# An antibody Fv against Fusarium myroilysin

The surface this Fv covers on myroilysin from Fusarium is built around two strands and the turn that joins them, with neighbouring loops and strands completing the patch. It offers exposed backbone, some hydrophobic side chains and an acidic residue beside the turn.

Target: MKITSFLASVFAAHYASAEMVYLVNSVKGNEISSGMAWYADAGSAANLARPQDYTDVTHGSNVHWEGNPVKGTFGSGVTFTSNIFSDAASKDLNKWVGSGSNGYKEFTCWKAFSNRGKPFLLYRVDGWEVYSIYYCGSKD

Starting Fv: VH: EVQLVQSGAEVKKPGASVKVSCKASGYTFTNYAMHWVRQAPGQGLEWIGGIIPFLGTAIYRRKFQGRVTMTADTSTSTVYMELSSLRSEDTAVYYCARKFGSALAYWGQGTLVTVSS VL: DVQVTQSPSSLSASVGDRVTITCRSSQSLKDSGGKPLLSWYLHKPGKAPQLLIYEASKRASGVPDRFSGSGSGTDFTLTISSLQPEDFATYYCMQDDFKELTFGQGTKVEIK

Predicted complex (target, then binder):
């Protein structure tokens, strides 16, 4: 059964089979964090599904995603590096905002929410609410 | 360098409201939560609540729920705390403080709010 | 709700003394990395509070070596190994429970 979400259906034409890495900010009560969430394909993120792999980037604050490389190493041992444009925060939903690499594939990154709105909830775990800030899909 | 600069002292009558501002500089405003702590005369430190600027959501200590509102203006890097239905017991120095992890590492200079008839 | 109790409420000491302040939390609270969600602050009248210790035992930037924190679970200690004139102040512990922040009642350290 194919699981789809509003966000996944909007992007399905570009990323139906692509690996996805979401650059996320998360909240548990008064605590905040930033991390990277890996999904085997865009459909795997549907219906608030948990990612297949996740890594923390920061705890206690959110990382500055824009204008510098940010690295995260997953439980698999694979390291993802994002390169988000310094002006990405001002871009609207689905605008091109940068690139990424996991050492095996190159990724194109896009804005995950309207610059006039709030980030979308991607999933929940252990009292954490995880919000997508940018999303990156593998090329090929 | 991180700086938190608060608005000036206020004198209010019981039943009024007060709005205290905290302007942040020296860091990316939306990457850290901001909290408010007060100290009434002869009392200890008391946490009031905190706001998460990238969402605009706040959590308040239960005793203040319903009479405190915290807001963030990302365009000016400023957090506001408004306390309504003031009582004499609300006389205190009010501090904003930036949270990192489980700790409040940077503090504003404090704002004296005096509630008297 | 998490309850945080400090002792003593006050103490008198001389310059050079070793001072120990205790903090007990009603719950053992840790982050995902197992670090205690407890911190210590110094507060003088007319000044903002100053962070001394975070994660129960880590000294904040610029805080002198004479300040140390220890403990785990529900029992925590702030130690000042050799009290200096500038250390006469009120000290607070604070417990983070992921939802609220709770300060202890404070411990006033006075000159003997």
């Amino acid at each position: 059964m194919k699981i789809t979400s509003f966000l996944a259906s909007v992007f399905a034409a570009h990323y139906a089979s692509a690996e996805m890495v979401y650059l996320v900010n998360s909240v548990k009560g008064n605590e905040i964090s930033s991390g990277m969430a890996w999904y085997a394909d865009a459909g795997s993120a549907a219906n608030l599904a948990r990612p297949q792999d996740y890594t923390d980037v920061t705890h206690g604050s959110n990382v500055h995603w824009e204008g510098n490389p940010v690295k995260g190493t997953f439980g698999s041992g694979v390291t993802f590096t994002s390169n988000i444009f310094s002006d990405a925060a001002s871009k609207d939903l689905n605008k091109w905002v940068g690139s990424g690499s996991n050492g095996y594939k190159e990724f194109t990154c896009w804005k995950a929410f309207s610059n006039r709105g709030k980030p979308f909830l991607l999933y929940r775990v252990d009292g954490w609410e995880v919000y997508s800030i940018y999303y990156c899909g593998s090329k090929d | 360098e991180v700086q938190l600069v608060q608005s000036g002292a206020e004198v209010k009558k019981p039943g009024a409201s007060v709005k205290v501002s905290c302007k942040a500089s020296g860091y990316t405003f939306t990457n850290y939560a901001m909290h408010w702590v007060r100290q009434a005369p002869g009392q200890g430190l008391e946490w009031i609540g905190g706001i998460i600027p990238f969402l605009g959501t706040a959590i308040y200590r239960r005793k203040f729920q319903g009479r405190v509102t915290m807001t963030a203006d990302t365009s000016t890097s400023t957090v506001y705390m408004e306390l309504s239905s003031l009582r004499s017991e609300d006389t205190a120095v009010y501090y904003c403080a930036r949270k990192f992890g489980s700790a409040l590492a940077y503090w504003g200079q404090g704002t004296l709010v005096t509630v008297s008839s | 709700d998490v309850q945080v109790t400090q002792s003593p409420s006050s103490l008198s000491a001389s310059v050079g003394d070793r001072v120990t302040i205790t903090c007990r939390s009603s719950q053992s609270l840790k982050d995902s990395g197992g670090k205690p969600l407890l911190s210590w602050y110094l507060h003088k009248p007319g000044k903002a509070p100053q962070l001394l210790i975070y994660e129960a035992s880590k000294r904040a930037s610029g805080v002198p070596d004479r300040f140390s924190g220890s403990g785990s679970g529900t029992d925590f200690t702030l130690t000042i190994s050799s009290l200096q004139p500038e250390d006469f102040a009120t000290y607070y512990c604070m417990q983070d429970d992921f939802k609220e922040l709770t300060f202890g009642q404070g411990t006033k350290v006075e000159i003997k």

Binder residues are marked HC (heavy chain) or LC (light chain), and unmarked residues belong to the target. Numbering is sequential along each chain. At the start, the second HC loop lies over Val27 and Ile32, the third loops of both chains meet Asn30, and the first and third HC loops follow Gly60 to Asn62.

Nothing here is measured in the lab: the structures are predicted, and each outcome is computed from them. Each mutant is made from and compared with the baseline, the best design so far.

## HC F54M and HC K99T

This mutant is predicted to bind far less tightly than the starting Fv. HC Phe54 normally rests against Asn25, Val27, Asn62 and Pro119, while HC Lys99 hydrogen-bonds to Asn30 and pairs with Glu31. With the ring and the charge both gone, the Fv cannot be placed reliably. Either loss could be responsible, and neither replacement is kept.

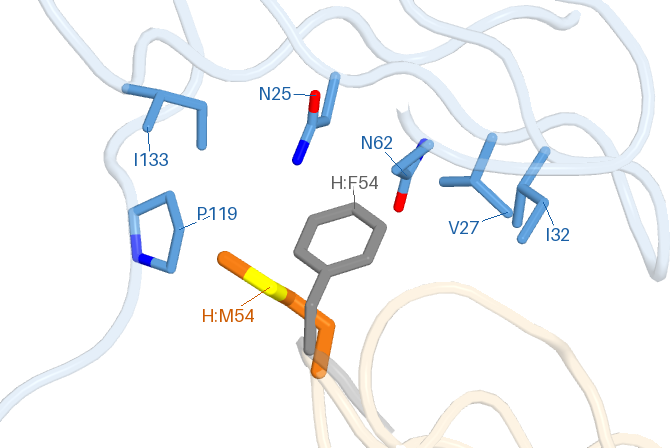
HC F54M near target Asn25, Val27, Asn62 and Pro119, with the old side chain gray, the new one orange and target residues blue. Only one of the repeated predictions is pictured each time, with dashes for its possible hydrogen bonds; some don't hold up in repeat predictions, and the text doesn't count them.

## HC H35T and HC I59L

Against the baseline, this pair is computed to be better. Threonine at HC 35 gives up the histidine's contact with Asn30, and HC Lys99 now packs against that residue. HC Leu59 covers Gly29 just as isoleucine did. The smaller threonine may leave the lysine room to settle, although the two replacements cannot be separated. Both are carried forward.

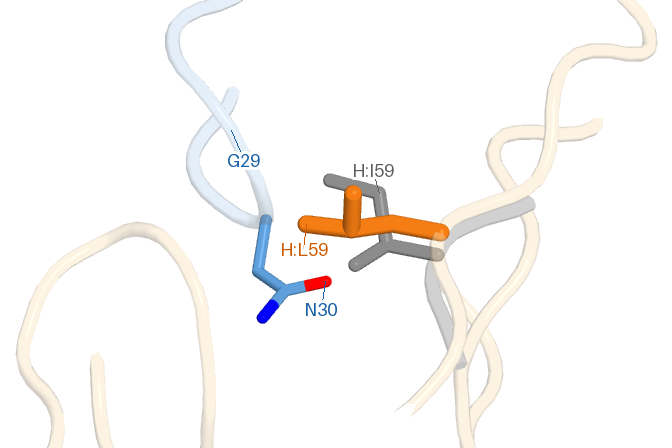
HC I59L beside target Gly29 and Asn30.

## HC F100E and LC S32P

After these replacements, affinity is expected to stay about level. HC Phe100 lies across Gly60 and Ser61, whereas glutamate only grazes Gly60. Proline at LC 32 loses the serine's faint contact with His59. The phenyl ring seems to contribute little, unless the two changes offset each other. The baseline stands.

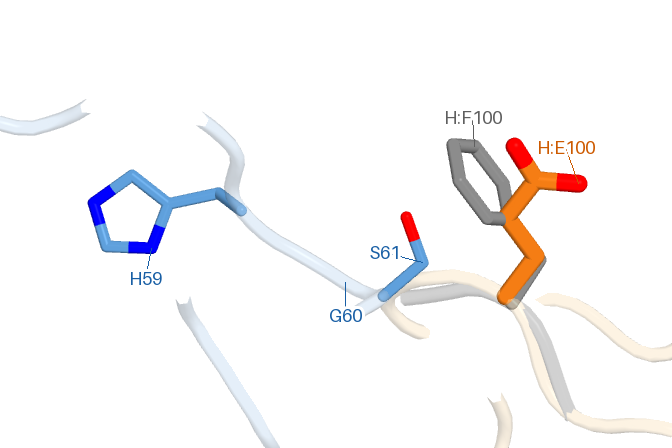
HC F100E beside target His59, Gly60 and Ser61.

## HC L55W and HC F100T

This mutant shows greatly reduced predicted binding and is dropped. In the baseline, HC Leu55 sits against Tyr131 and HC Phe100 against Gly60 and Ser61; the mutant has no dependable pose to compare. Since HC 100 has just tolerated losing its ring, I suspect tryptophan is too bulky beside Tyr131, though the branched threonine could also disturb its own loop.

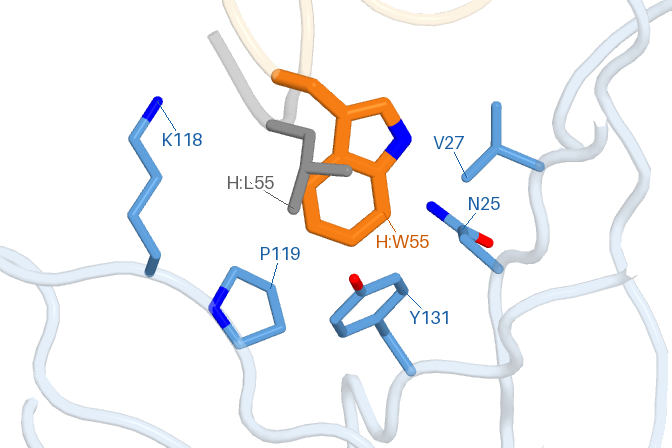
HC L55W among target Val27, Lys118, Pro119 and Tyr131.

## HC Y32L and HC A33L

The modelled outcome is a large loss of binding. HC Tyr32 had rested on Ser61, with HC Ala33 just reaching Asn30 and Ile32, and the complex now has no convincing arrangement. Leucine may crowd the space where a methyl group fitted, or the tyrosine ring may be missed. Neither replacement survives.

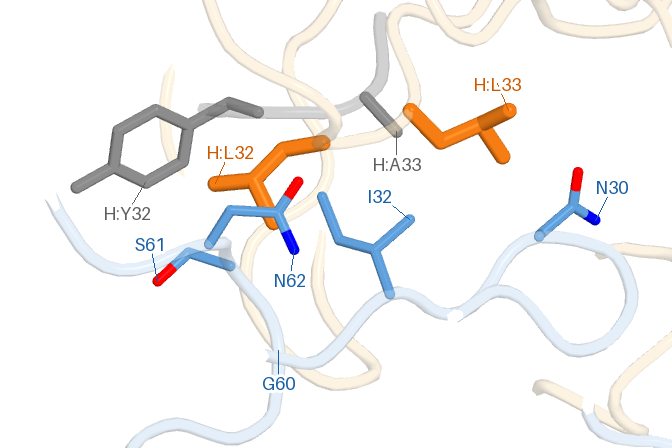
HC Y32L and HC A33L laid onto the baseline pose, near target Asn30, Ile32 and Ser61.

## HC L59I and LC F98P

This mutant is predicted to bind about as tightly as the baseline, which stays. Isoleucine restored at HC 59 still covers Gly29. Proline at LC 98 loses the phenylalanine's packing against Lys28 and Glu31, but keeps the main-chain hydrogen bond with Asn30 and adds another from its backbone to that residue. Those bonds need no aromatic ring, which may explain the tolerance.

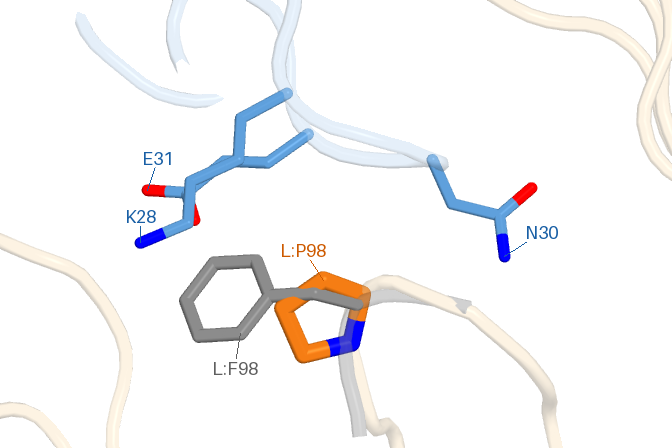
LC F98P beside target Lys28, Asn30 and Glu31.

## LC S32P and LC L37K

Compared with the baseline, the prediction is better. LC Leu37 had no consistent contact, but lysine there forms a salt bridge with Glu31. LC Pro32 settles against His59 and Trp128, where serine only brushed His59, and the backbone of LC Phe98 gains a hydrogen bond to Asn30.

A positive charge makes sense here, because Glu31 lies close to the similarly charged LC Asp96. The same proline brought no gain alongside HC F100E, which hints that the lysine matters without isolating it. Both replacements enter the baseline.

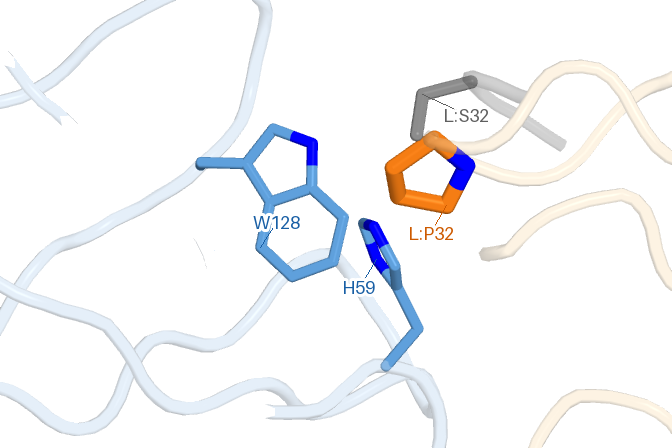
LC S32P beside target His59 and Trp128.

## HC K99L and LC D96A

With this pair, affinity is expected to fall steeply. Leucine at HC 99 still touches Asn30 but cannot make the lysine's hydrogen bond to its backbone. LC Ala96 removes the negative charge near Glu31, and LC Pro32 loses Trp128. Relieving a repulsion ought to help, so the missing amine is my first suspect, though the aspartate might also help position the binder's nearby lysines. The pair is discarded.

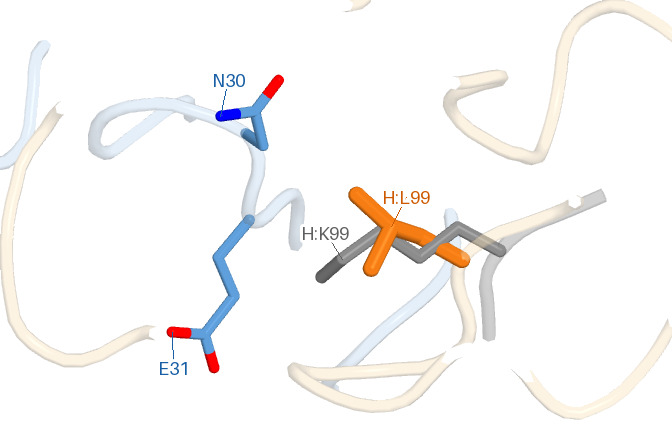
HC K99L beside target Asn30 and Glu31.

## HC T30M and LC L29I

The mutant shows improved binding in the model and becomes the baseline. Methionine at HC 30 only skims Asn62, as threonine did, and LC 29 has no persistent target contact before or after. Elsewhere, the backbone of HC Leu55 recovers a hydrogen bond to Lys118 that the starting Fv had. The local contacts do not explain the gain; a small shift in loop shape is possible.

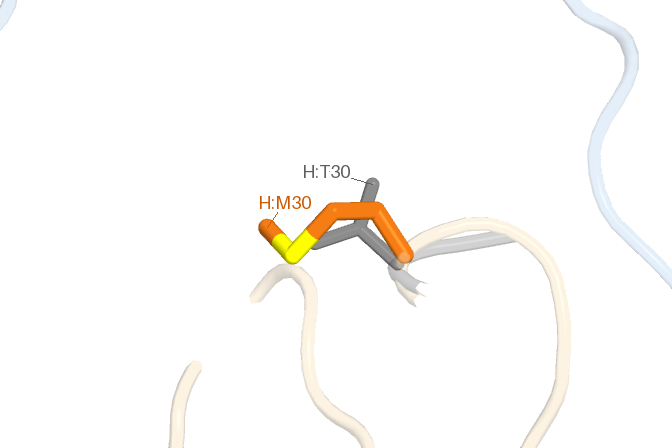
HC T30M, with no target residue close enough to be drawn.

## HC Y32E and HC L59T

The predicted result is a large loss of binding, so the baseline holds. Glutamate at HC 32 trades the tyrosine's packing on Ser61 for glancing contacts with Ile32 and Ser61, and threonine at HC 59 scarcely reaches Gly29. Asn30 gains a hydrogen bond from HC Lys99 but loses one from the backbone of LC Lys99. Both new side chains are smaller and more polar, and probably cover this surface less well.

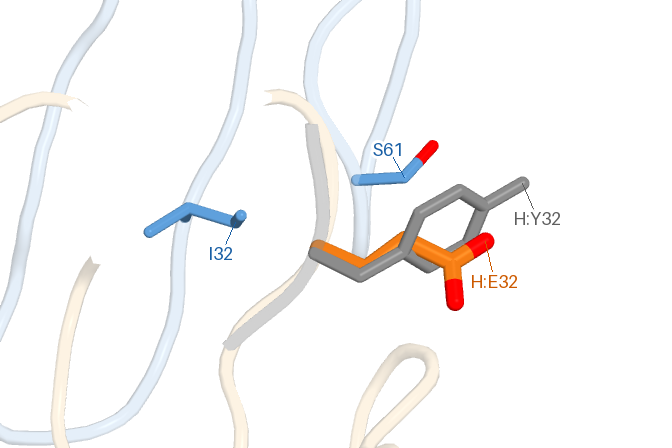
HC Y32E beside target Ile32 and Ser61.

## HC T28A and HC F100G

This mutant is computed to bind about as tightly as the baseline and is not adopted. Alanine at HC 28 loses a marginal contact with His64. Glycine at HC 100 leaves only a light touch on Gly60, where the ring covered Gly60 and Ser61. Again the ring looks dispensable, perhaps because neighbouring HC Gly101 holds Gly60 through a main-chain hydrogen bond.

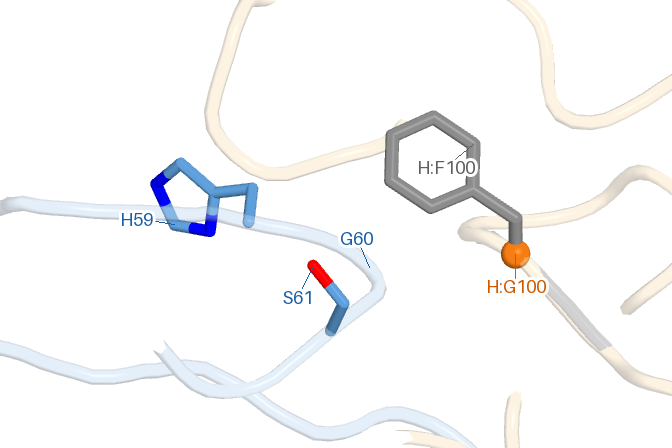
HC F100G beside target His59, Gly60 and Ser61.

## HC I52N and LC K99H

Relative to the baseline, this pair is predicted to be far worse. HC Ile52 lies against Val27 and Ile32, which asparagine hardly touches; an amide is probably a poor match for those hydrophobic groups. Histidine at LC 99 loses the backbone hydrogen bond to Asn30 and only brushes the turn.

The disturbance spreads: HC Phe54 leaves Val27 and Asn62 for Ile133, and LC Pro32 leaves Trp128. New contacts from HC Leu59 and HC Lys99 to Asn30 evidently do not compensate. Neither replacement is kept.

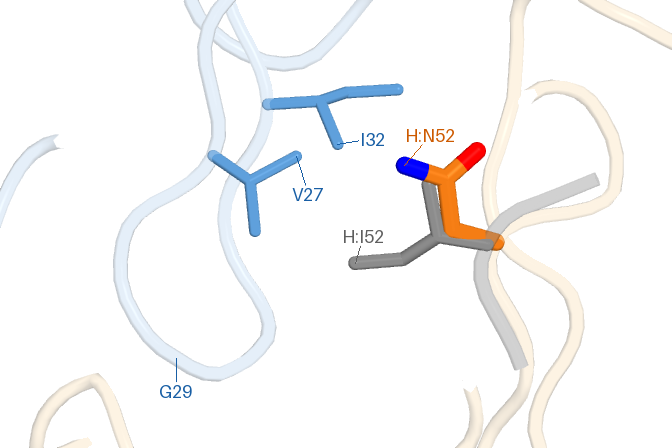
HC I52N beside target Val27, Gly29 and Ile32.

## HC I52N and HC K99D

After these replacements, a large drop in affinity is expected, and no trustworthy pose emerges. The hydrophobic partner of Val27 and Ile32 is again removed. So is HC Lys99, which in this baseline bonds to the Asn30 backbone and pairs with Glu31, a residue aspartate would probably repel. Either change might suffice, and the baseline stays.

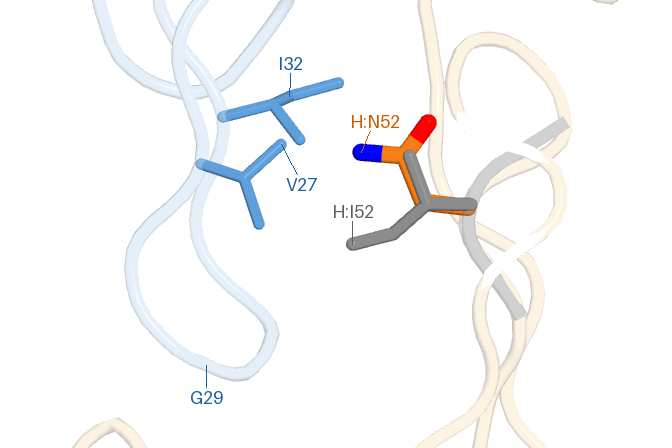
HC I52N laid onto the baseline pose, near target Val27, Gly29 and Ile32.

## HC L59I and LC F98S

This mutant shows much weaker modelled binding and is set aside. HC Ile59 touches Gly29 and Asn30. Serine at LC 98 keeps the Lys28 contact and the backbone bonds to Asn30, and hydrogen-bonds to Glu31 instead of packing against it. Meanwhile HC Lys99 gains a hydrogen bond to Asn30 but loses its salt bridge, and LC Pro32 loses Trp128.

HC L59I was tolerated alongside proline at LC 98, albeit in an earlier baseline, so suspicion falls on serine. Phenylalanine and proline may both support a loop shape that the small, polar serine does not.

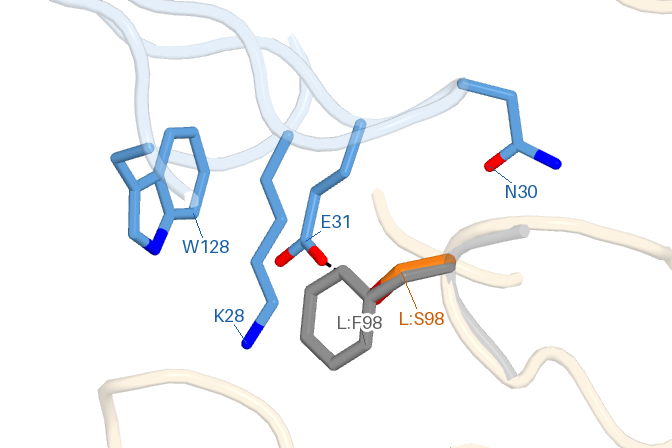
LC F98S with target Lys28, Asn30, Glu31 and Trp128.

## HC N31V and HC F54S

The computed outcome is a severe loss of binding, with no reliable placement of the Fv. HC Asn31 had packed against Asn62 and shared a main-chain hydrogen bond with it. Valine could in principle keep that bond, but serine cannot span the surface HC Phe54 covers, which now includes Tyr131. The ring is the likelier cause, though it is never replaced alone. The baseline is unchanged.

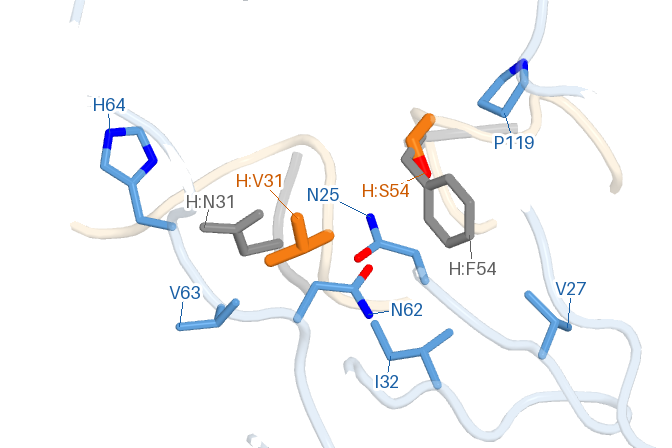
HC N31V and HC F54S laid onto the baseline pose, near target Asn25, Val27, Asn62 and Pro119.

## HC F100H and LC K58T

This mutant is predicted to bind about as tightly as the baseline and is not retained. Histidine at HC 100 keeps the contact with Gly60 but not Ser61, consistent with a permissive position. Neither lysine nor threonine at LC 58 engages the target consistently.

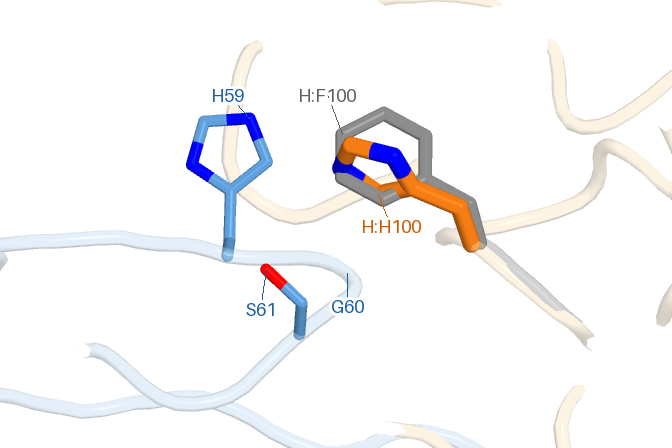
HC F100H beside target His59, Gly60 and Ser61.

## What this surface wants from a binder

The best design carries HC T30M, HC H35T, HC I59L, LC L29I, LC S32P and LC L37K. It is predicted to bind far better than the starting Fv, with a confidently modelled interface.

Final Fv: VH: EVQLVQSGAEVKKPGASVKVSCKASGYTFMNYAMTWVRQAPGQGLEWIGGIIPFLGTALYRRKFQGRVTMTADTSTSTVYMELSSLRSEDTAVYYCARKFGSALAYWGQGTLVTVSS VL: DVQVTQSPSSLSASVGDRVTITCRSSQSIKDPGGKPKLSWYLHKPGKAPQLLIYEASKRASGVPDRFSGSGSGTDFTLTISSLQPEDFATYYCMQDDFKELTFGQGTKVEIK

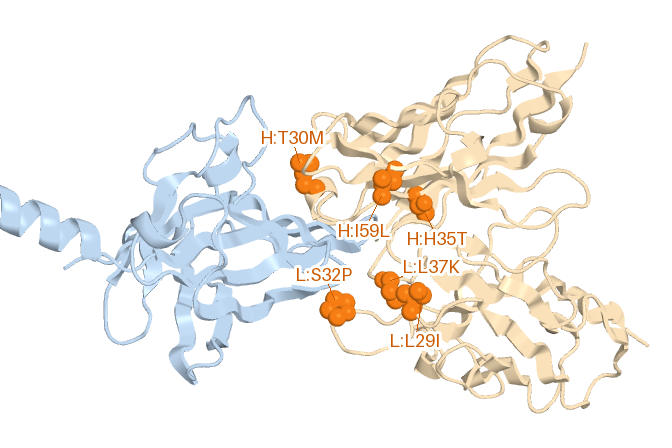
The final complex, with the target pale blue, the binder pale orange and side chains that differ from the start as orange spheres.

Because the replacements come in pairs, preferences at single positions are inferences. Over Val27, Ile32, Pro119 and Tyr131, the predictions favor a hydrophobic cluster: aliphatic HC Ile52 and HC Leu55 around aromatic HC Phe54. They also favor leucine or isoleucine at HC 59 over Gly29, tyrosine at HC 32 on Ser61, and proline at LC 32 against Trp128.

At Asn30 and Glu31, they favor positive charge from HC Lys99 and LC Lys37, along with backbone hydrogen bonds from LC 98 and LC 99. Phenylalanine or proline suits LC 98. Main-chain bonds from HC Asn31 and HC Gly101 hold the loop from Gly60 to Asn62, while HC 100 accepts glutamate, glycine or histidine.

The predictions disfavor designs that make the hydrophobic positions small or polar, remove the lysine at HC 99, put serine at LC 98, or add bulk at HC 33 or HC 55.